User: The target is a short chain dehydrogenase-like domain from Erythrobacteraceae, and the binder is a nanobody.

Target: MGEARHVDWECQRDLPQGALNAHTFFVSQMLPIVREAIEDAACLSLTVALPPAGSDHDGWRKSLAGDLARTYAPKRVNIAGGEPGAALDRVLDYLKDAPGVTGHYVQAHD

Starting nanobody: QVQLQESGGGLVQPGGSLRLSCAASGSISSINIMGWYRQTPGNQRELVATISRKGHALYADSLKGRFTISRENAENTVYLQMNSLKPEDTAIYYCKYEAWDADSGTVRYWGQGTQVTVSS

Here is the predicted structure of the unmutated complex.
Amino acid sequence: MGEARHVDWECQRDLPQGALNAHTFFVSQMLPIVREAIEDAACLSLTVALPPAGSDHDGWRKSLAGDLARTYAPKRVNIAGGEPGAALDRVLDYLKDAPGVTGHYVQAHD
Amino acid sequence: QVQLQESGGGLVQPGGSLRLSCAASGSISSINIMGWYRQTPGNQRELVATISRKGHALYADSLKGRFTISRENAENTVYLQMNSLKPEDTAIYYCKYEAWDADSGTVRYWGQGTQVTVSS
């Protein structure tokens, strides 16, 4: 009998166009919700699932994944990017069950 | 078994207001996220608003400023105050509760839906 251990936090709306705008919106409007989820005593790991974005977003997504993982260690925190579907589901499943994998931004392909 | 029931829907003129509420029947021990979604015929359900246990709200972009979500944790009740209603807001509104359970992971509950109709 286990505790609730993993949360897939799926972004429920589009982010603004442009890397700076998307980053700013996420931090101001969504990050507090994500942090509350990570801080829940039942959560041992969390993956943020974001919509697909061009490589100009890689910087802020990677940096945020690292900052969250460092802040909430030993909880695992990762960020996944991709369209809803099988490819993203495979990434989410991998991150859910991958001991020691934390602070990564992983993009779904195909 | 847990069931959610919305109330407060109805017919209203453009510019009017409605307040939706959602109550649970059955026992729910912990609710992490409460929210509202809406659906028009032929379309998928779309987000209206969600609110976390600590009161952090997220709204659909198109509804900014007109709708306010709130929750009462002691009663596991969520509300949606809808102001300045437009014909485009006509839809079935569903409440959704999300709980994180140690045995089952994430569990989601949906309400039965309440019709909101905005017409002149």
């Amino acid at each position: 009998m286990g505790e609730a251990r993993h949360v897939d936090w799926e972004c429920q709306r589009d982010l603004p166009q442009g890397a700076l705008n998307a980053h700013t919106f996420f931090v101001s409007q969504m990050l507090p919700i994500v942090r509350e989820a990570i801080e829940d005593a039942a959560c041992l790991s969390l993956t943020v699932a974001l919509p697909p974005a061009g490589s100009d977003h890689d910087g802020w997504r990677k940096s945020l994944a690292g900052d969250l993982a460092r802040t909430y260690a030993p909880k695992r925190v990762n960020i996944a990017g991709g369209e809803p579907g099988a490819a993203l589901d495979r990434v989410l499943d991998y991150l859910k069950d991958a001991p020691g994998v934390t602070g990564h931004y992983v993009q779904a392909h195909d | 078994q847990v069931q959610l029931q919305e109330s407060g829907g109805g017919l209203v003129q453009p510019g009017g207001s409605l307040r939706l509420s959602c109550a649970a029947s059955g026992s729910i021990s912990s609710i992490n996220i409460m929210g509202w979604y809406r659906q028009t015929p032929g379309n998928q359900r779309e987000l209206v608003a969600t609110i976390s246990r600590k009161g952090h709200a997220l709204y659909a972009d198109s509804l900014k400023g007109r709708f306010t979500i709130s929750r009462e944790n002691a009663e596991n009740t969520v509300y949606l105050q809808m102001n300045s209603l437009k014909p485009e807001d006509t839809a079935i509104y569903y409440c959704k509760y999300e709980a994180w359970d140690a045995d089952s992971g994430t569990v989601r509950y949906w309400g039965q839906g309440t019709q909101v109709t905005v017409s002149s």

What is the site like?

Reply: It spans a helix, a strand and nearby loops, mixing acidic side chains with hydrophobic patches. All structures and binding outcomes here come from computation rather than experiment. Numbering is sequential along each chain, not an antibody scheme.

User: Each round modifies the running best and is compared with it; substitutions carry forward only in a new running best. In the binder's CDR2, H56 rests against target P32. How does H56G affect binding?

Reply: Predicted binding suffers greatly. No reliable pose emerges, perhaps because glycine removes the ring covering P32.

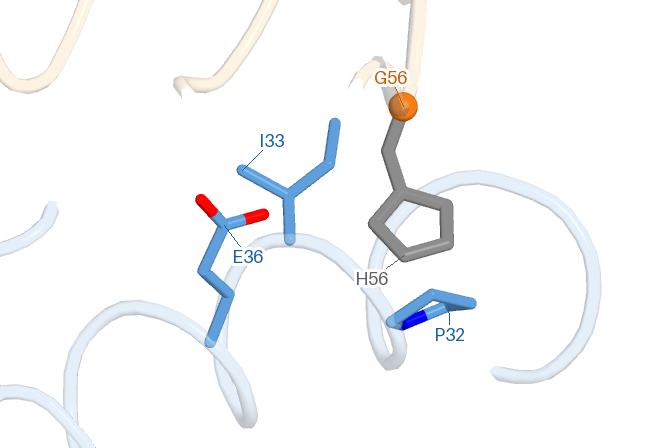
H56G near target P32, I33 and E36, with old side chains gray, new ones orange and target residues blue. Each close-up shows one of several predicted models, with close polar atoms joined by dashes; only those that persist from model to model count as bonds in the text.

User: CDR2's S52 hydrogen-bonds to target E36, and A57 grazes target Q29. Does S52Y+A57I leave affinity intact?

Reply: No, predicted affinity drops sharply. The pose becomes uncertain; added bulk may crowd the helix, though neither substitution is isolated.

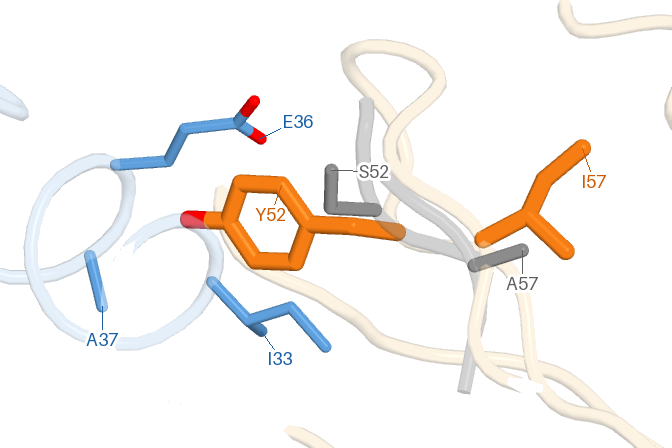
S52Y+A57I beside target I33, E36 and A37.

User: CDR2's R53 and K54 form salt bridges with target D40 and E39 respectively, and backbone hydrogen bonds with target E36. Does R53F+K54L stick better?

Reply: No, it is predicted to bind worse. There is no dependable pose, and two hydrophobic side chains plausibly suit this acidic patch poorly.

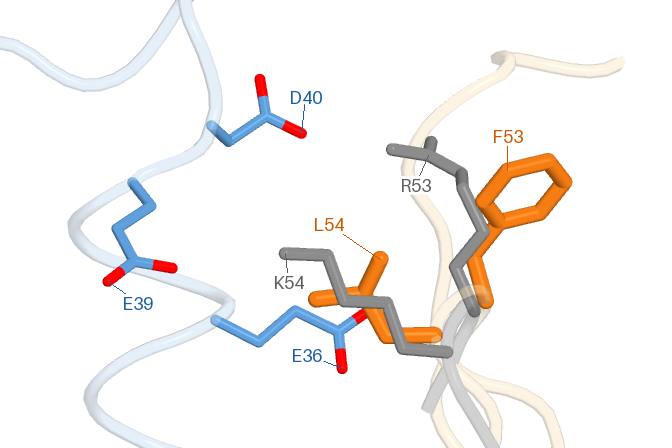
R53F+K54L near target E36, E39 and D40.

User: Say whether R53S alone, at the arginine paired with target D40, raises binding.

Reply: It does, by a large predicted margin, giving a new running best. Serine keeps the backbone bond to target E36. Binder I31 gains packing on target D40, H56 on target I33, and W100 hydrogen-bonds to target D8's backbone. Both salt bridges go, as does W100's contact with target A37. The gain may reflect the loops settling differently more than serine itself.

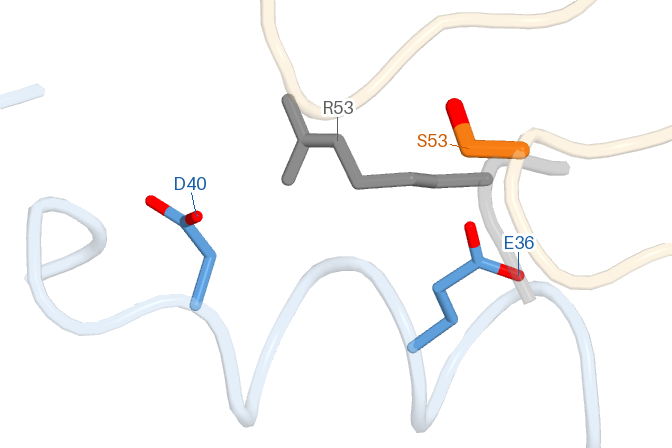
R53S beside target E36 and D40.

User: The backbone of CDR2's Y59 hydrogen-bonds to target R13. Does Y59R make a better binder?

Reply: No, a far worse one in the prediction. The nanobody repositions and R59 finds no lasting partner, possibly repelled by R13.

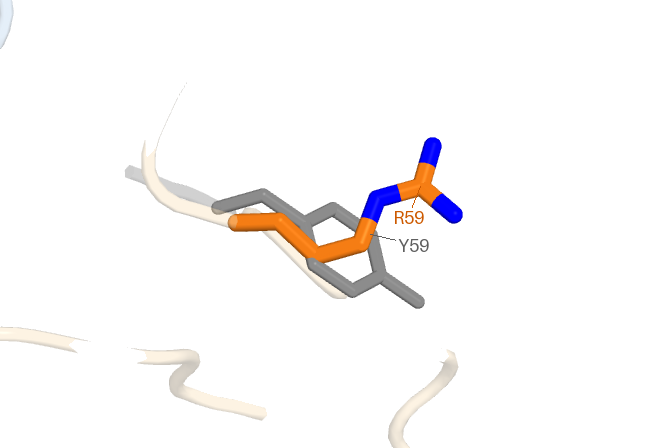
Y59R, with the old binder laid onto the new pose.

User: What is the effect of A57L, at the alanine grazing target Q29?

Reply: It is computed to be strongly unfavourable. No convincing pose forms, suggesting little room here, though such a faint contact explains little.

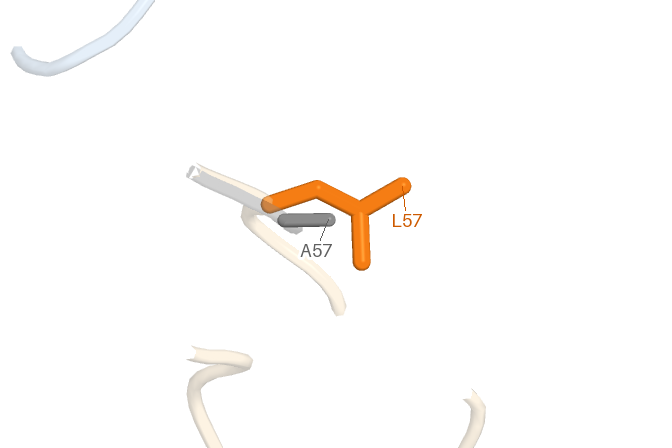
A57L, laid onto the earlier pose.

User: S52 bonds to target E36, while CDR3's E98 brushes target Q12. Does affinity survive S52D+E98L?

Reply: No, modelled affinity falls steeply. In a different pose, D52 skims target S28 and Q29, and L98 lies against target W9, M30 and I33. Repulsion between aspartate and E36 is plausible, but either substitution could be responsible.

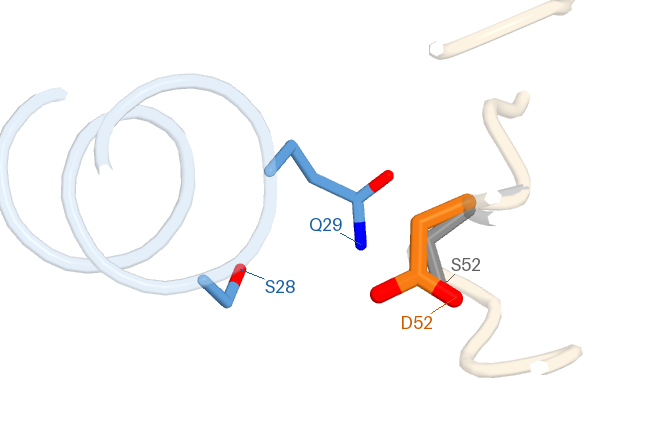
S52D near target S28 and Q29, with the old binder laid onto the new pose.

User: CDR3's T106 lightly touches target D8. Does T106F tighten binding?

Reply: No, predicted binding stays roughly level, so threonine remains. The pose changes, with phenylalanine against target V7, D8, W9, I33, V34, A37 and L46. That hydrophobic packing may only offset what the rearrangement costs.

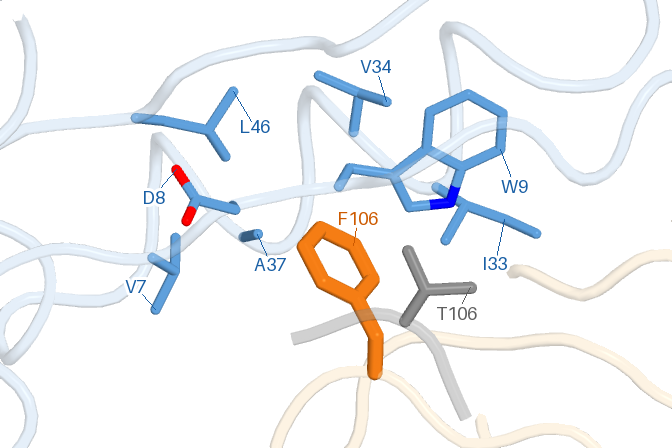
T106F among target V7, W9, I33 and their neighbours in the new pose.

User: Neither CDR1's S29 nor CDR3's A99 keeps a target contact. Say whether S29D+A99S raises binding.

Reply: It does in the prediction, and becomes the running best. D29 just reaches target R5, while S99 has no steady partner. Charge attraction may help, but the credit cannot be divided.

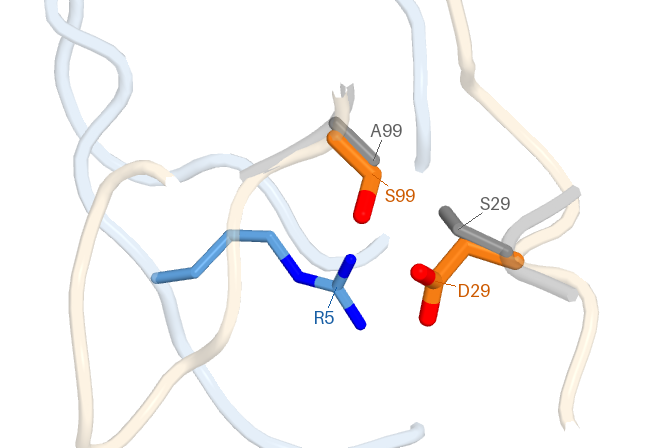
S29D+A99S, with target R5.

User: CDR2's L58 nestles against target R13, F25 and M30. Does L58E improve the binder?

Reply: No, it is predicted to be much worse. The pose is unresolved, probably because a carboxylate cannot replace leucine's hydrophobic packing, even with R13 nearby.

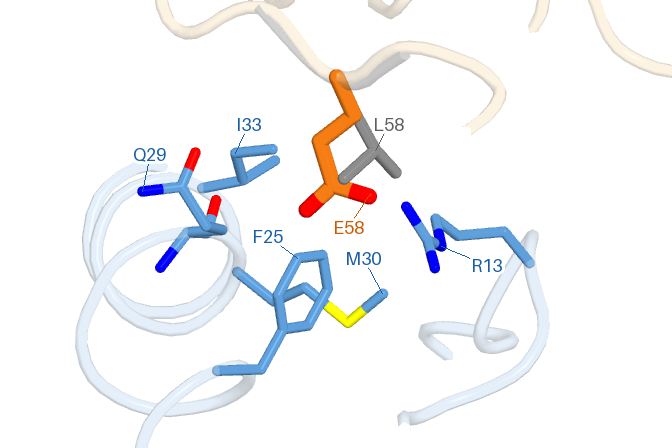
L58E near target R13, F25 and M30.

User: K96, at the base of CDR3, has no persistent target contact. Characterise K96S.

Reply: Predicted binding suffers badly. No trustworthy pose remains, which the contacts don't explain; lysine might support the loop's shape.

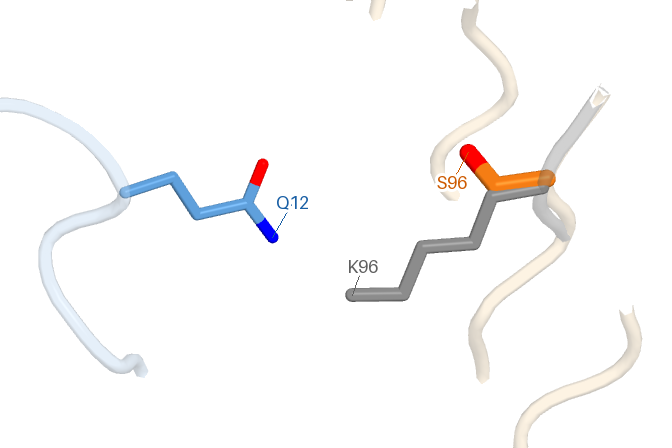
K96S near target Q12.

User: H56 now covers target P32 and I33. Does H56L preserve affinity?

Reply: No, computed affinity drops a long way. With no settled pose, hydrophobicity alone seems insufficient; a flat ring may fit better.

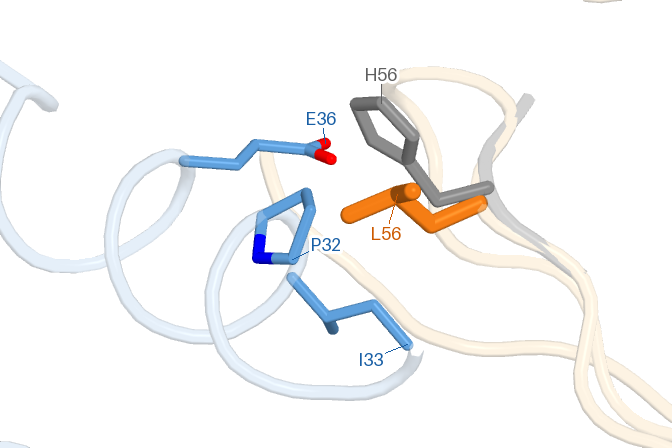
H56L near target P32, I33 and E36.

User: S52 bonds to target E36, and L58 contacts target R13, F25 and M30. Does S52A+L58S stick better?

Reply: No, predicted binding is far weaker. The pose is unreliable; the pair removes both a hydrogen-bonding hydroxyl and hydrophobic bulk, and either loss could matter.

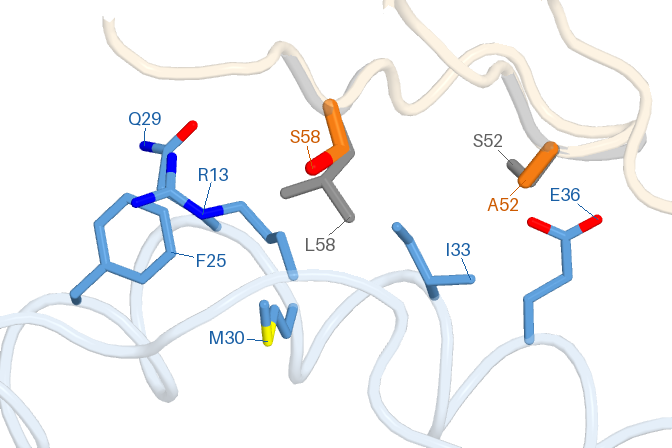
S52A+L58S near target R13, F25, M30 and E36.

User: S53 holds target E36 through its backbone. Say whether S53R raises binding.

Reply: It does, greatly, in the prediction, making a new running best. Arginine keeps that backbone bond without regaining its D40 salt bridge. Binder D29 now forms a salt bridge with target R5, and I31 extends onto target A42 and C43. Since the opposite swap also scored well earlier, context, perhaps including S29D+A99S, seems to matter more than this side chain.

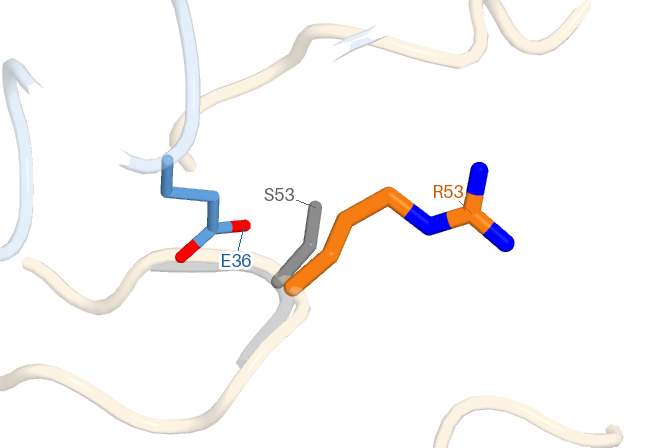
S53R beside target E36.

User: CDR1's I31 sits among target R5, V7, A37, D40, A42 and C43. Does I31H make a better binder?

Reply: No, a much poorer one as modelled. Histidine retains only D40. Binder K54 regains its bridge to target E39, but D29 loses target R5 and W100 loses packing on target D8. A polar ring probably fits this partly hydrophobic hollow badly.

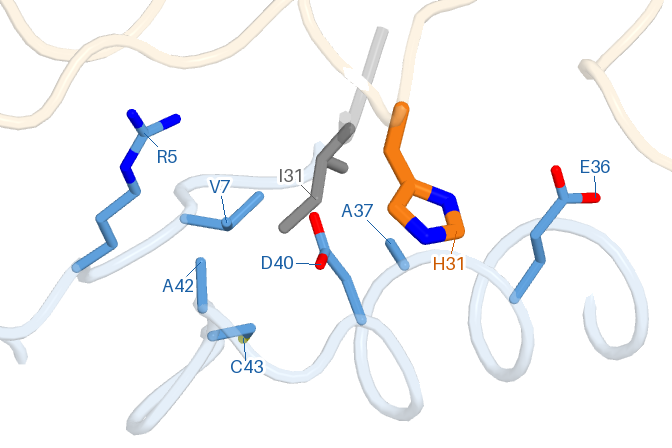
I31H among target V7, A37, D40, A42 and their neighbours.

User: K54 lies along target E36 and bonds to it through the backbone. What does K54R do?

Reply: Its predicted effect is very unfavourable. No firm pose appears despite the conserved charge, so arginine's broader tip may be the problem.

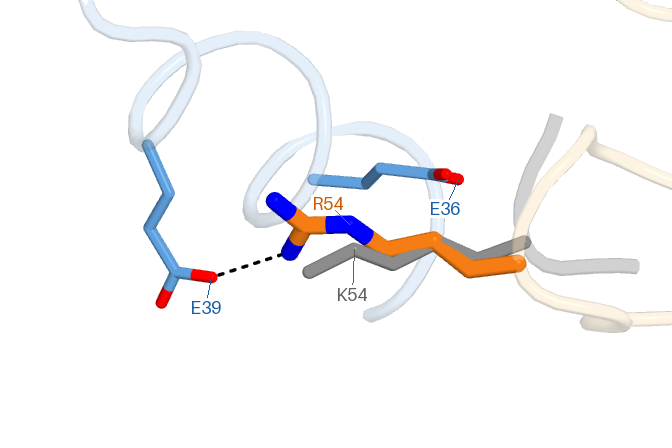
K54R beside target E36 and E39.

User: CDR2's T50 makes glancing contact with target Q12. Does T50R leave affinity intact?

Reply: No, predicted affinity drops. Arginine hydrogen-bonds to the backbone of target E10 and C11 and leans on Q12. Those gains don't explain the decline; burying a charge may cost more than they return.

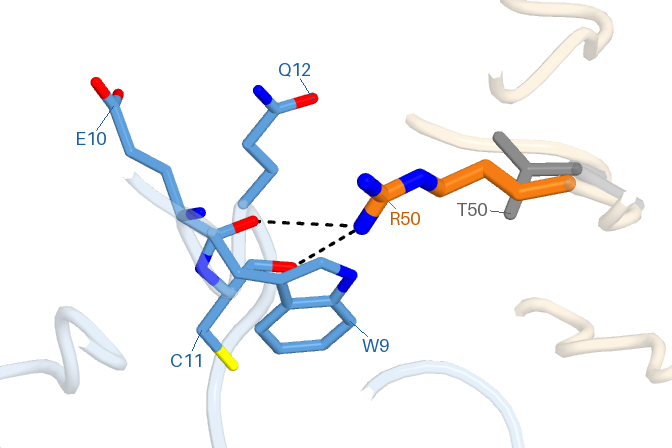
T50R beside target E10, C11 and Q12.

User: H56 still rests on target P32 and I33. Does H56Y improve binding?

Reply: No, predicted binding is about the same, so histidine stays. Tyrosine covers the same residues, supporting the inference that a ring suits this spot.

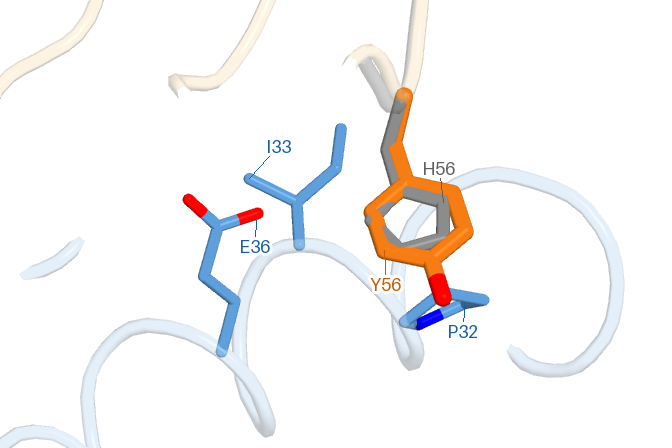
H56Y beside target P32, I33 and E36.

User: Which design is best overall?

Reply: The one carrying S29D+A99S, with arginine restored at 53. It has a confidently modelled interface and far better predicted binding than the start.

Final nanobody: QVQLQESGGGLVQPGGSLRLSCAASGSIDSINIMGWYRQTPGNQRELVATISRKGHALYADSLKGRFTISRENAENTVYLQMNSLKPEDTAIYYCKYESWDADSGTVRYWGQGTQVTVSS

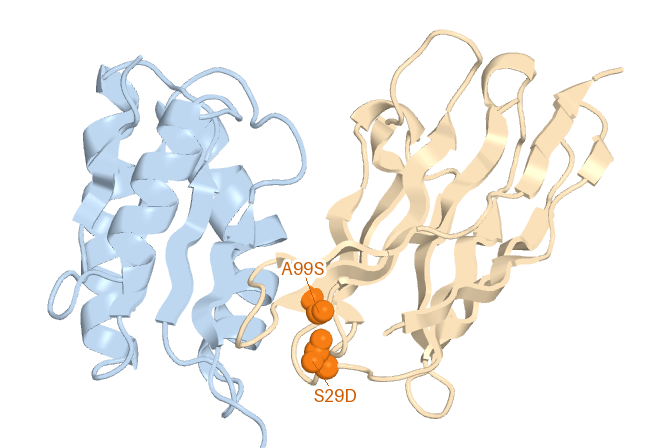
The final complex, with the target pale blue, the binder pale orange and side chains differing from the start as orange spheres.

User: What does this target want from a binder?

Reply: Along the helix, the predictions favor a CDR2 with serine at 52 and lysine at 54 engaging target E36, a ring at 56 over target P32 and I33, alanine at 57, and leucine at 58 against target F25 and M30. Position 53 binds through its backbone and accepts serine or arginine, depending on context.

In CDR1 they favor isoleucine at 31 between target V7, A37 and A42, and aspartate at 29 facing target R5, though that arrives only alongside A99S. Binder Y59 and D61 hold target R13, while W100 and R108 engage the strand, without separate tests of D61, W100 or R108.

They disfavor charge at 58, histidine at 31, glycine or leucine at 56, bulk at 57, arginine at 50, 54 or 59, and serine in place of K96. Extra contacts alone do not ensure better predicted binding.